Q: The target is the bacterial UPF0235 protein E6K71_10640, or possibly one domain of it: MRLKLRVTPKSRADEIVGMREDGALHVRVSAAPESGKANDAVIRLLRQVLGLPGSAVRLKAGASSRDKWVELDGIDAAELTRRLGTDRT

The starting binder is a nanobody, numbered sequentially along its chain: QVQLVESGGGLVQAGGSLRLSCAASGFTYIPLAMGWYRQAPGKEREFVAAIRLAGGTTYYADSVKGRFTISRDNAKNTVYLQMNSLKPEDTAVYYCAVGGIGPSPSDIDFHYWGQGTQVTVSS

A: The structures and outcomes that follow are computed by a structural model, so they are plausible but untested.

Q: The first design has glutamine in place of Ala54, leucine in place of Gly100 and valine in place of Pro103. In the binder, Ala54 rests against target Thr81 and Leu84, Gly100 grazes target Glu15 to Val17, and Pro103 lies on the target helix at Leu45 and Gln48. What happens?

A: The calculation strongly disfavors it and cannot place the binder reliably. Added bulk or the loss of proline's rigidity could be responsible. The start remains the working design.

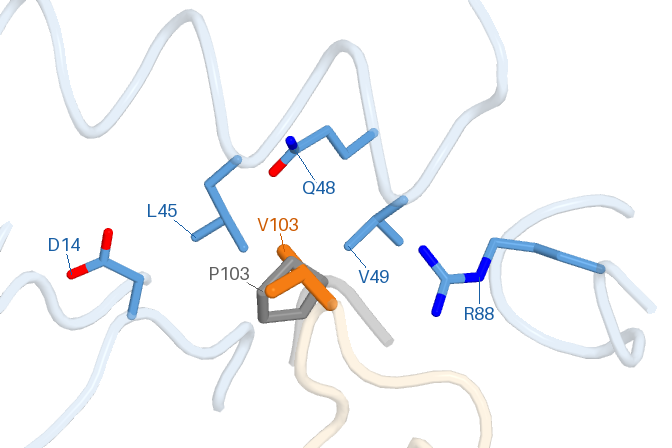
Valine in place of binder Pro103 near target Leu45, Gln48 and Val49, with the old side chain gray, the new one orange and target residues blue. Each close-up shows one of several predicted models, with close polar atoms joined by dashes; the discussion ignores those that don't recur across predictions.

Q: Next come leucine in place of Pro103 and aspartates in place of His111 and Tyr112, all in CDR3. Besides the proline's helix contact, His111 hydrogen-bonds to target Arg12 and Glu15, and Tyr112 brushes target Arg28.

A: This is also strongly disfavored, with no trustworthy complex. An aspartate at 111 might repel target Glu15, though the proline is gone too.

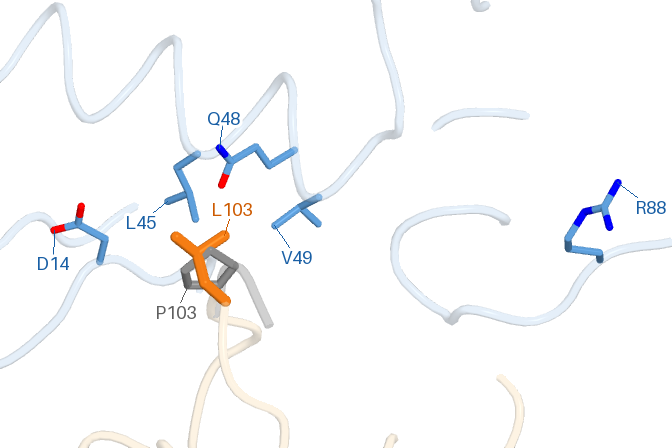
Leucine in place of binder Pro103, with target Leu45, Gln48 and Val49.

Q: What about isoleucine in place of Thr28, lysine in place of Tyr29 and aspartate in place of Gly102? In CDR1, Thr28 skims target Arg20, while Tyr29 covers target Val17, Gly18, Arg20 and His26. Gly102 passes near target Asp14, Glu15, Leu45 and Val49.

A: The calculation strongly disfavors them, leaving the binder's position uncertain. Lysine near target Arg20 and aspartate near the target's acids could each bring like charges together.

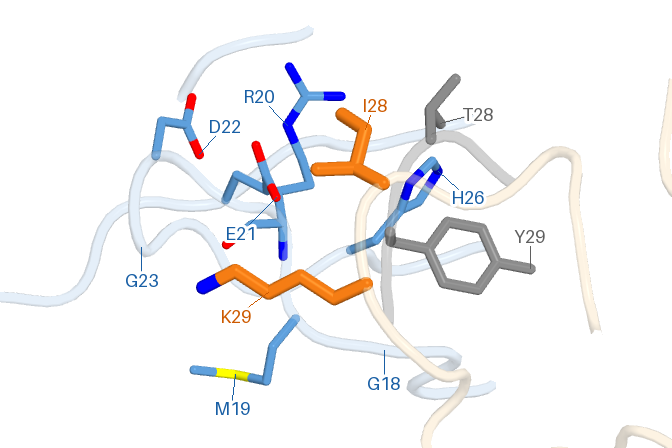
Lysine in place of binder Tyr29 and isoleucine in place of Thr28, laid onto the earlier pose near target Gly18, Arg20 and His26.

Q: Suppose valine goes in place of Thr57 and arginine in place of Asp109. Thr57, in CDR2, hydrogen-bonds to the backbone of target Gly85, and Asp109 sits near the similarly charged target Glu15.

A: That pair is favored and becomes the working design. Val57 pairs backbone to backbone with target Gly85 and leans on target Thr86. Arg109 meets target Ala13, and binder Gly100 gains a backbone hydrogen bond to target Glu15. Relief of charge repulsion is a likely contributor, although no new salt bridge appears.

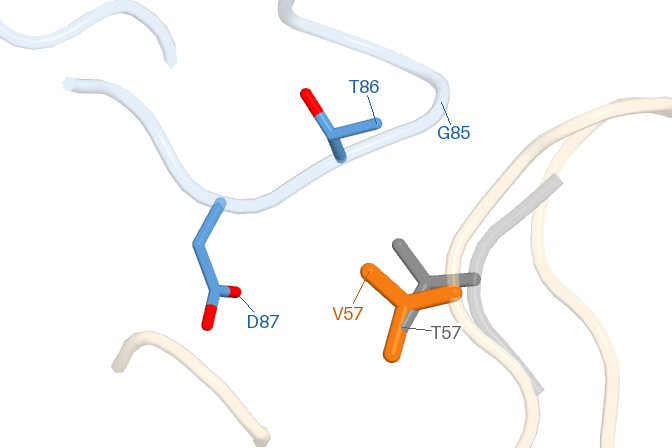
Valine in place of binder Thr57, with the old binder laid onto the new pose beside target Gly85, Thr86 and Asp87.

Q: And threonine back in place of Val57, with tyrosine in place of Arg109? Those are the residues touching target Gly85, Thr86 and Ala13.

A: The calculation disfavors this, so Val57 and Arg109 stay. Thr57 hydrogen-bonds to the backbone of target Gly85, and Tyr109 lies against target Ala13 and Glu15, but binder Leu32 and Arg52 lose their contacts with target Leu84. A positive charge may suit the neighborhood of Glu15 better than a neutral ring.

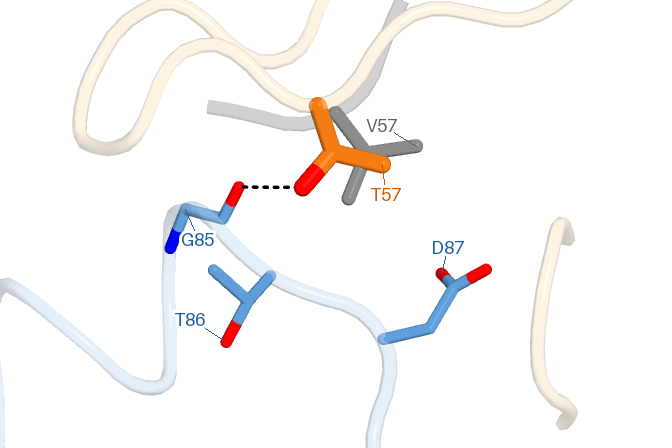
Threonine in place of binder Val57, with target Gly85, Thr86 and Asp87.

Q: Consider histidine in place of Tyr29, tyrosine in place of Ile30 and serine in place of Pro103. Tyr29 now spans target Val17 to Arg20 plus His26, Ile30 pairs its backbone with target Met19, and Pro103 sits on the target helix.

A: The design is strongly disfavored. Tyr30 keeps the backbone bond and adds contact with target Met19 and Glu21, but His29 misses target Val17 and His26, and Ser103 only skims the helix. Binder Arg52 also loses its salt bridge to target Asp87. The smaller, polar residues at 29 and 103 probably cover their patches less well.

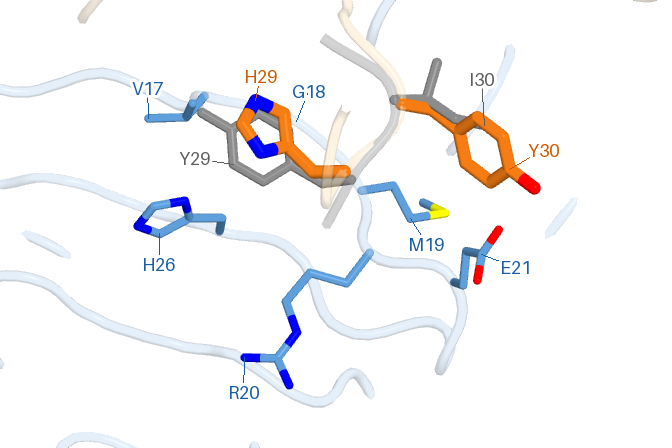
Histidine in place of binder Tyr29 and tyrosine in place of Ile30, with target Val17 to Glu21 and His26.

Q: At the same two CDR1 sites along the target strand, how do leucine in place of Tyr29 and serine in place of Ile30 fare?

A: They are disfavored. Ser30 retains the bond to target Met19, but Leu29 reaches neither that residue nor target Val17, and binder Leu32 loses its backbone bond to Val17. Greasiness alone may not replace a broad ring.

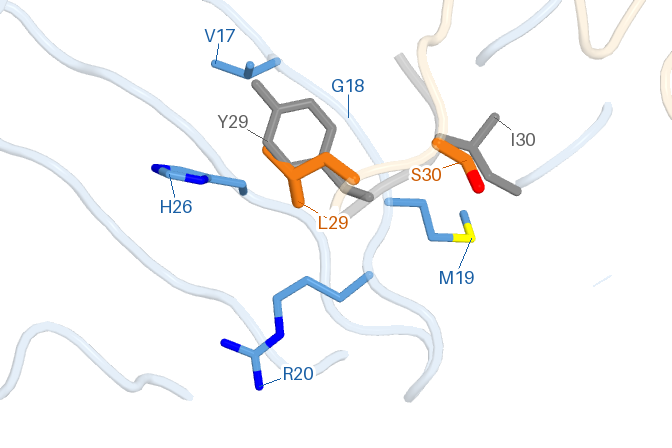
Leucine in place of binder Tyr29 and serine in place of Ile30, with target Val17 to Arg20 and His26.

Q: Take valine in place of Tyr29, glycine in place of Arg52 and leucine in place of Gly99. Tyr29 covers the strand, and Gly99 grazes target Val17. Arg52 hydrogen-bonds to the backbone of target Leu84 and Thr86 and forms the salt bridge with Asp87.

A: The calculation strongly disfavors this and finds no dependable arrangement. Shrinking two well-connected side chains at once is a plausible cause.

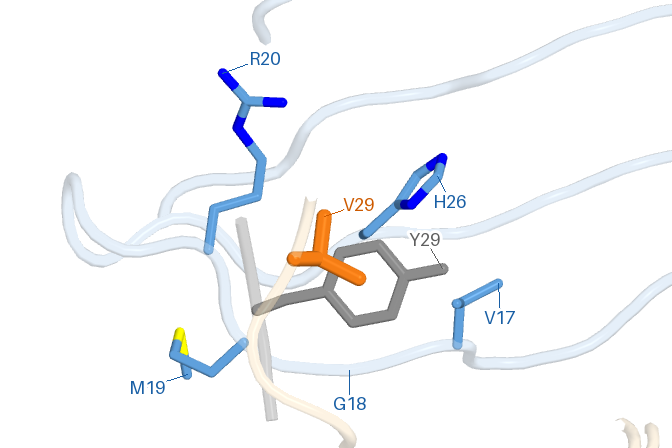
Valine in place of binder Tyr29, with target Val17 to Arg20 and His26.

Q: What of isoleucine in place of Leu53, threonine in place of Val57 and glycine in place of Ser106? Leu53 only brushes target Thr81 and Gly85, Val57 meets target Gly85 and Thr86, and Ser106 has no lasting partner.

A: This is favored, and all three swaps enter the working design. Ile53 nestles against target Met19 and Leu84, Thr57 keeps the backbone pairing with target Gly85, and the Gly106 backbone hydrogen-bonds to target Asp87. Binder Ile101 takes over from Leu32 against target Leu84. Isoleucine's branching may fit that hydrophobic patch, and glycine may let CDR3 bend toward Asp87. Threonine at 57 has now appeared with both outcomes, so it seems unlikely to be decisive.

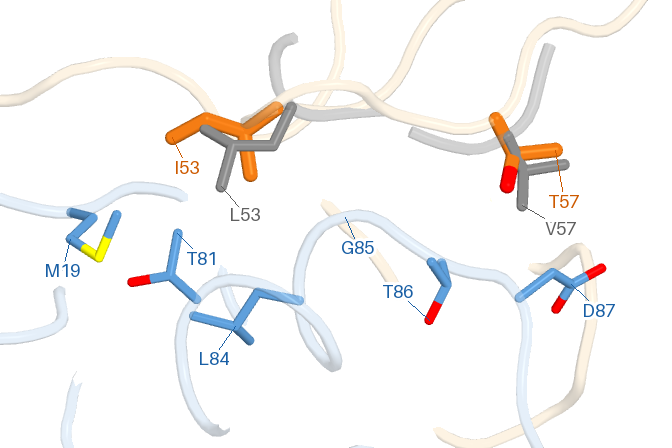
Threonine in place of binder Val57 and isoleucine in place of Leu53, with target Met19, Thr81 and Leu84 to Asp87.

Q: Now there is lysine in place of Thr28, methionine in place of Ile30 and alanine in place of Gly102. Thr28 skims target Arg20 and His26, Ile30 bonds to the target Met19 backbone, and Gly102 grazes the target helix and acids.

A: The calculation disfavors the set. The swapped residues touch much the same partners, while binder Tyr112 loses a hydrogen bond to target Arg28. The contacts offer no clear explanation.

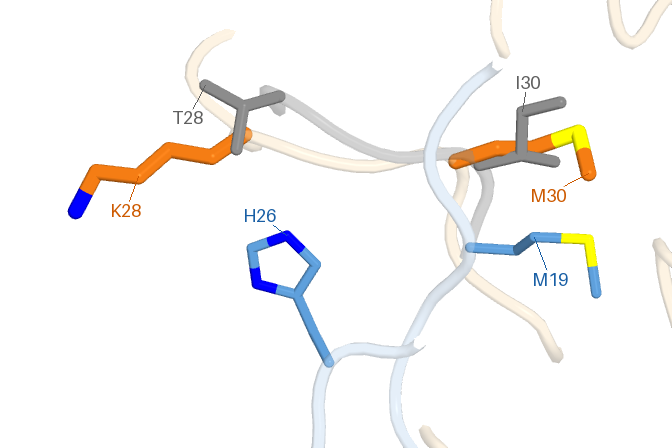
Methionine in place of binder Ile30 and lysine in place of Thr28, with target Met19 and His26.

Q: How about threonine in place of Ile30, the backbone partner of target Met19, and arginine in place of Ser104, which has no steady contact?

A: That is disfavored too. Thr30 keeps the backbone bond and Arg104 finds no partner, while binder Ile53 and Ile101 both come away from target Leu84. Losing that hydrophobic contact may matter, but its cause is unclear.

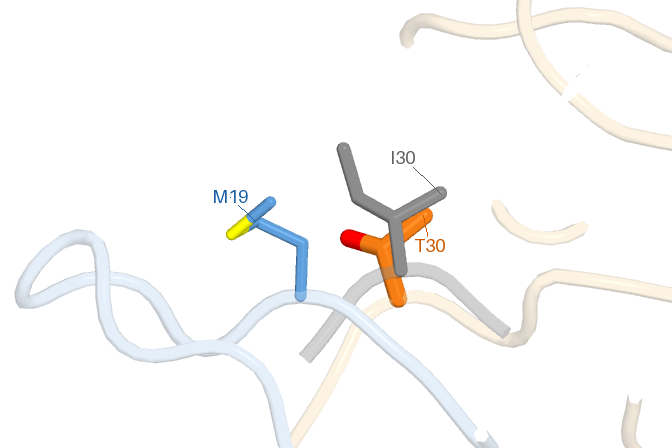
Threonine in place of binder Ile30, with target Met19.

Q: Another design has isoleucine in place of Tyr29 and phenylalanine in place of Arg52, the residues that cover the target strand and bridge to target Asp87.

A: It is strongly disfavored. Ile29 misses target Arg20, and binder Leu32 separates from target Val17. Phe52 lies against target Gly85 and Thr86, but a plain ring cannot supply arginine's hydrogen bonds or salt bridge, which probably adds to the cost.

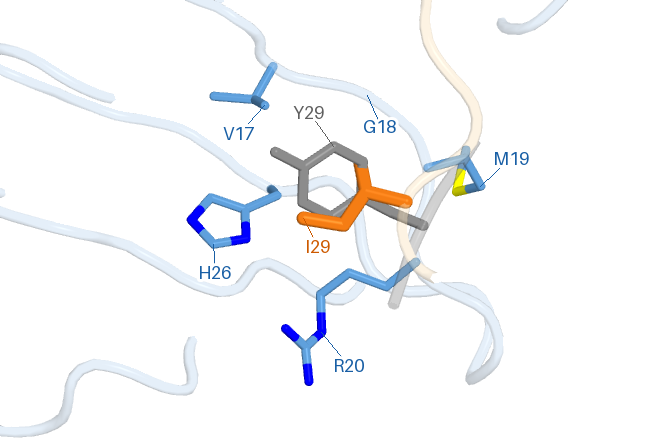
Isoleucine in place of binder Tyr29, with target Val17 to Arg20 and His26.

Q: What follows from proline in place of Arg52, phenylalanine in place of Tyr59 and tyrosine in place of Ile101? Arg52 holds the target loop around Asp87, which Tyr59 just brushes. Ile101 pairs its backbone with target Ile16 and touches target Val49 and Leu84.

A: The calculation disfavors them. Pro52 touches only target Gly85, and Phe59 meets target Arg88. Tyr101 keeps the Ile16 pairing and hydrogen-bonds to the target Leu84 backbone, but leaves Val49. Binder Gly106 also lets go of target Asp87, so a poorer hold on that loop may outweigh the gains.

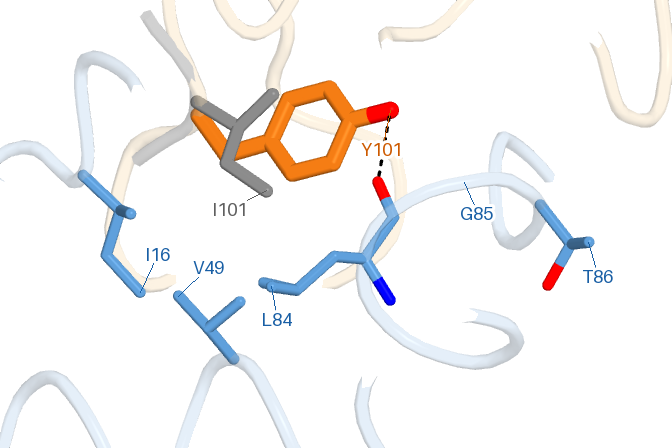
Tyrosine in place of binder Ile101, with target Ile16, Val49 and Leu84.

Q: Picture threonine in place of Pro103, serine in place of Arg109 and tyrosine in place of His111. The old residues respectively touch the target helix, meet target Ala13 and hydrogen-bond to target Glu15.

A: This is strongly disfavored, despite new hydrogen bonds from Thr103 to target Arg88, Ser109 to target Glu15 and Tyr111 to the target Val17 backbone. Binder Ile53 and Ile101 leave target Leu84, and Gly106 leaves target Asp87. Since Thr103 still touches the helix, proline's value may lie in shaping the loop.

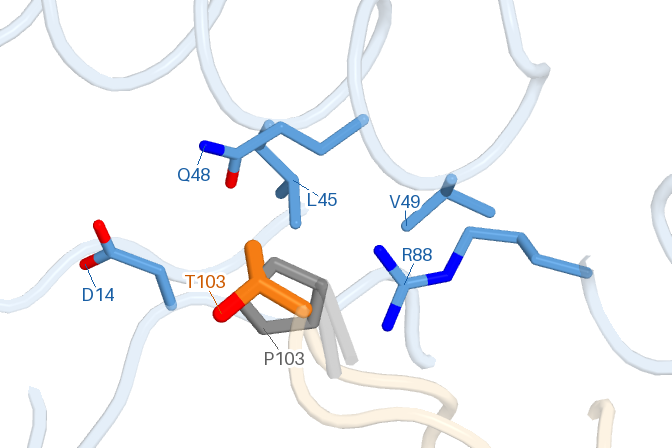
Threonine in place of binder Pro103, with target Leu45, Gln48 and Arg88.

Q: And asparagines in place of Tyr29 and Ile30, along the target strand, with glutamine in place of Tyr59, beside target Asp87?

A: The calculation disfavors these. Asn29 hydrogen-bonds to target His26 but misses target Val17 and Arg20, Asn30 keeps the backbone pairing, and Gln59 has no steady partner. Binder Leu32 again loses its bond to target Val17, suggesting that the tyrosine at 29 helps seat CDR1.

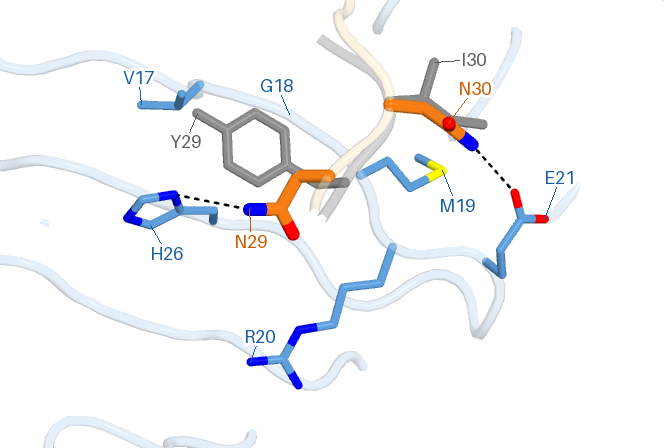
Asparagines in place of binder Tyr29 and Ile30, with target Val17 to Glu21 and His26.

Q: Suppose threonine goes in place of Ile30, asparagine in place of Ala54 and glutamate in place of Asp107. Ile30 pairs with target Met19, Ala54 now only grazes target Thr81 and Gly85, and Asp107 has no lasting contact.

A: The combination is favored and becomes the working design. Thr30 keeps the backbone bond, Asn54 skims target Thr81, and Glu107 stays free. Elsewhere, binder Leu32 replaces Ile101 against target Leu84, Thr57 meets target Asp87 and Arg109 meets target Glu15, while Arg52 loses its bond to target Thr86. The swaps' own contacts don't explain the gain, and Thr30 also appeared in a disfavored design.

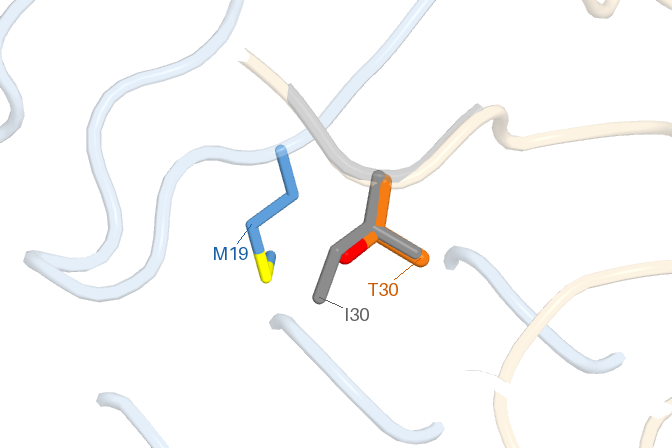
Threonine in place of binder Ile30, beside target Met19.

Q: What about glycine in place of Leu32, aspartate in place of Gly102 and asparagine in place of Pro105? Leu32 touches target Ile16 to Gly18 and Leu84 and pairs its backbone with Val17. Gly102 passes near target Asp14 and Glu15, and Pro105 brushes target Asp87 and Arg88.

A: The calculation strongly disfavors this, with no reliable placement. Glycine removes a central hydrophobic side chain, and aspartate again approaches the target's acids, so either could be responsible.

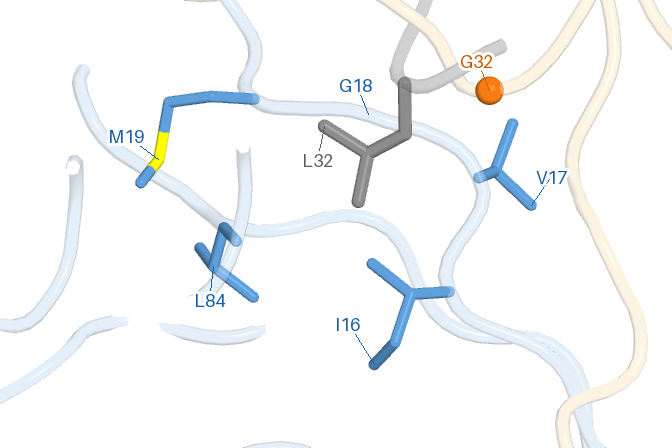
Glycine in place of binder Leu32, with target Ile16 to Met19 and Leu84.

Q: Which design comes out best overall?

A: The working design, strongly favored over the start, with a confidently predicted interface. It carries Thr30, Ile53, Asn54, Gly106, Glu107 and Arg109, with position 57 back at threonine: QVQLVESGGGLVQAGGSLRLSCAASGFTYTPLAMGWYRQAPGKEREFVAAIRINGGTTYYADSVKGRFTISRDNAKNTVYLQMNSLKPEDTAVYYCAVGGIGPSPGEIRFHYWGQGTQVTVSS

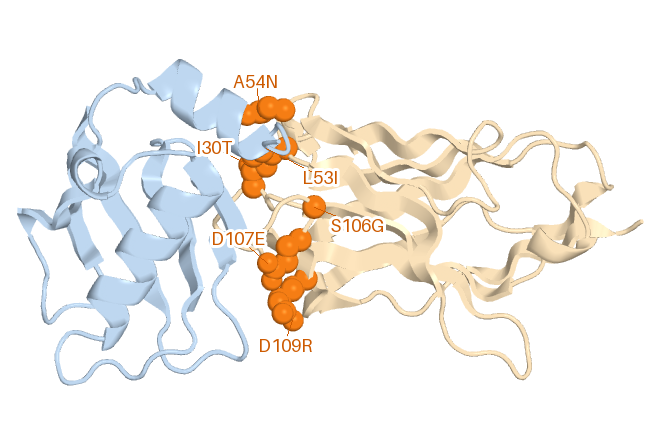
The whole final complex, with the target pale blue, the binder pale orange and side chains that differ from the start as orange spheres.

Q: What does this target want from a binder?

A: The predictions favor backbone pairing along the target strand, with binder positions 101, 32 and 30 meeting target Ile16, Val17 and Met19. The bond at 30 tolerates many side chains. They favor a broad aromatic tyrosine at 29, hydrophobic Leu32 and Ile53 against target Leu84, and proline at 103 on the target helix. Around target Asp87 they favor arginine at 52, supported by hydrogen bonds from Thr57, Tyr59 and the Gly106 backbone. Near target Glu15 they favor arginine at 109 and a hydrogen-bonding histidine at 111.

They disfavor acidic binder residues near target Asp14 and Glu15, added bulk at glycines 99, 100 and 102, and replacing Tyr29, Leu32, Arg52 or Pro103. Every swap came with others, so these preferences are inferences from combinations.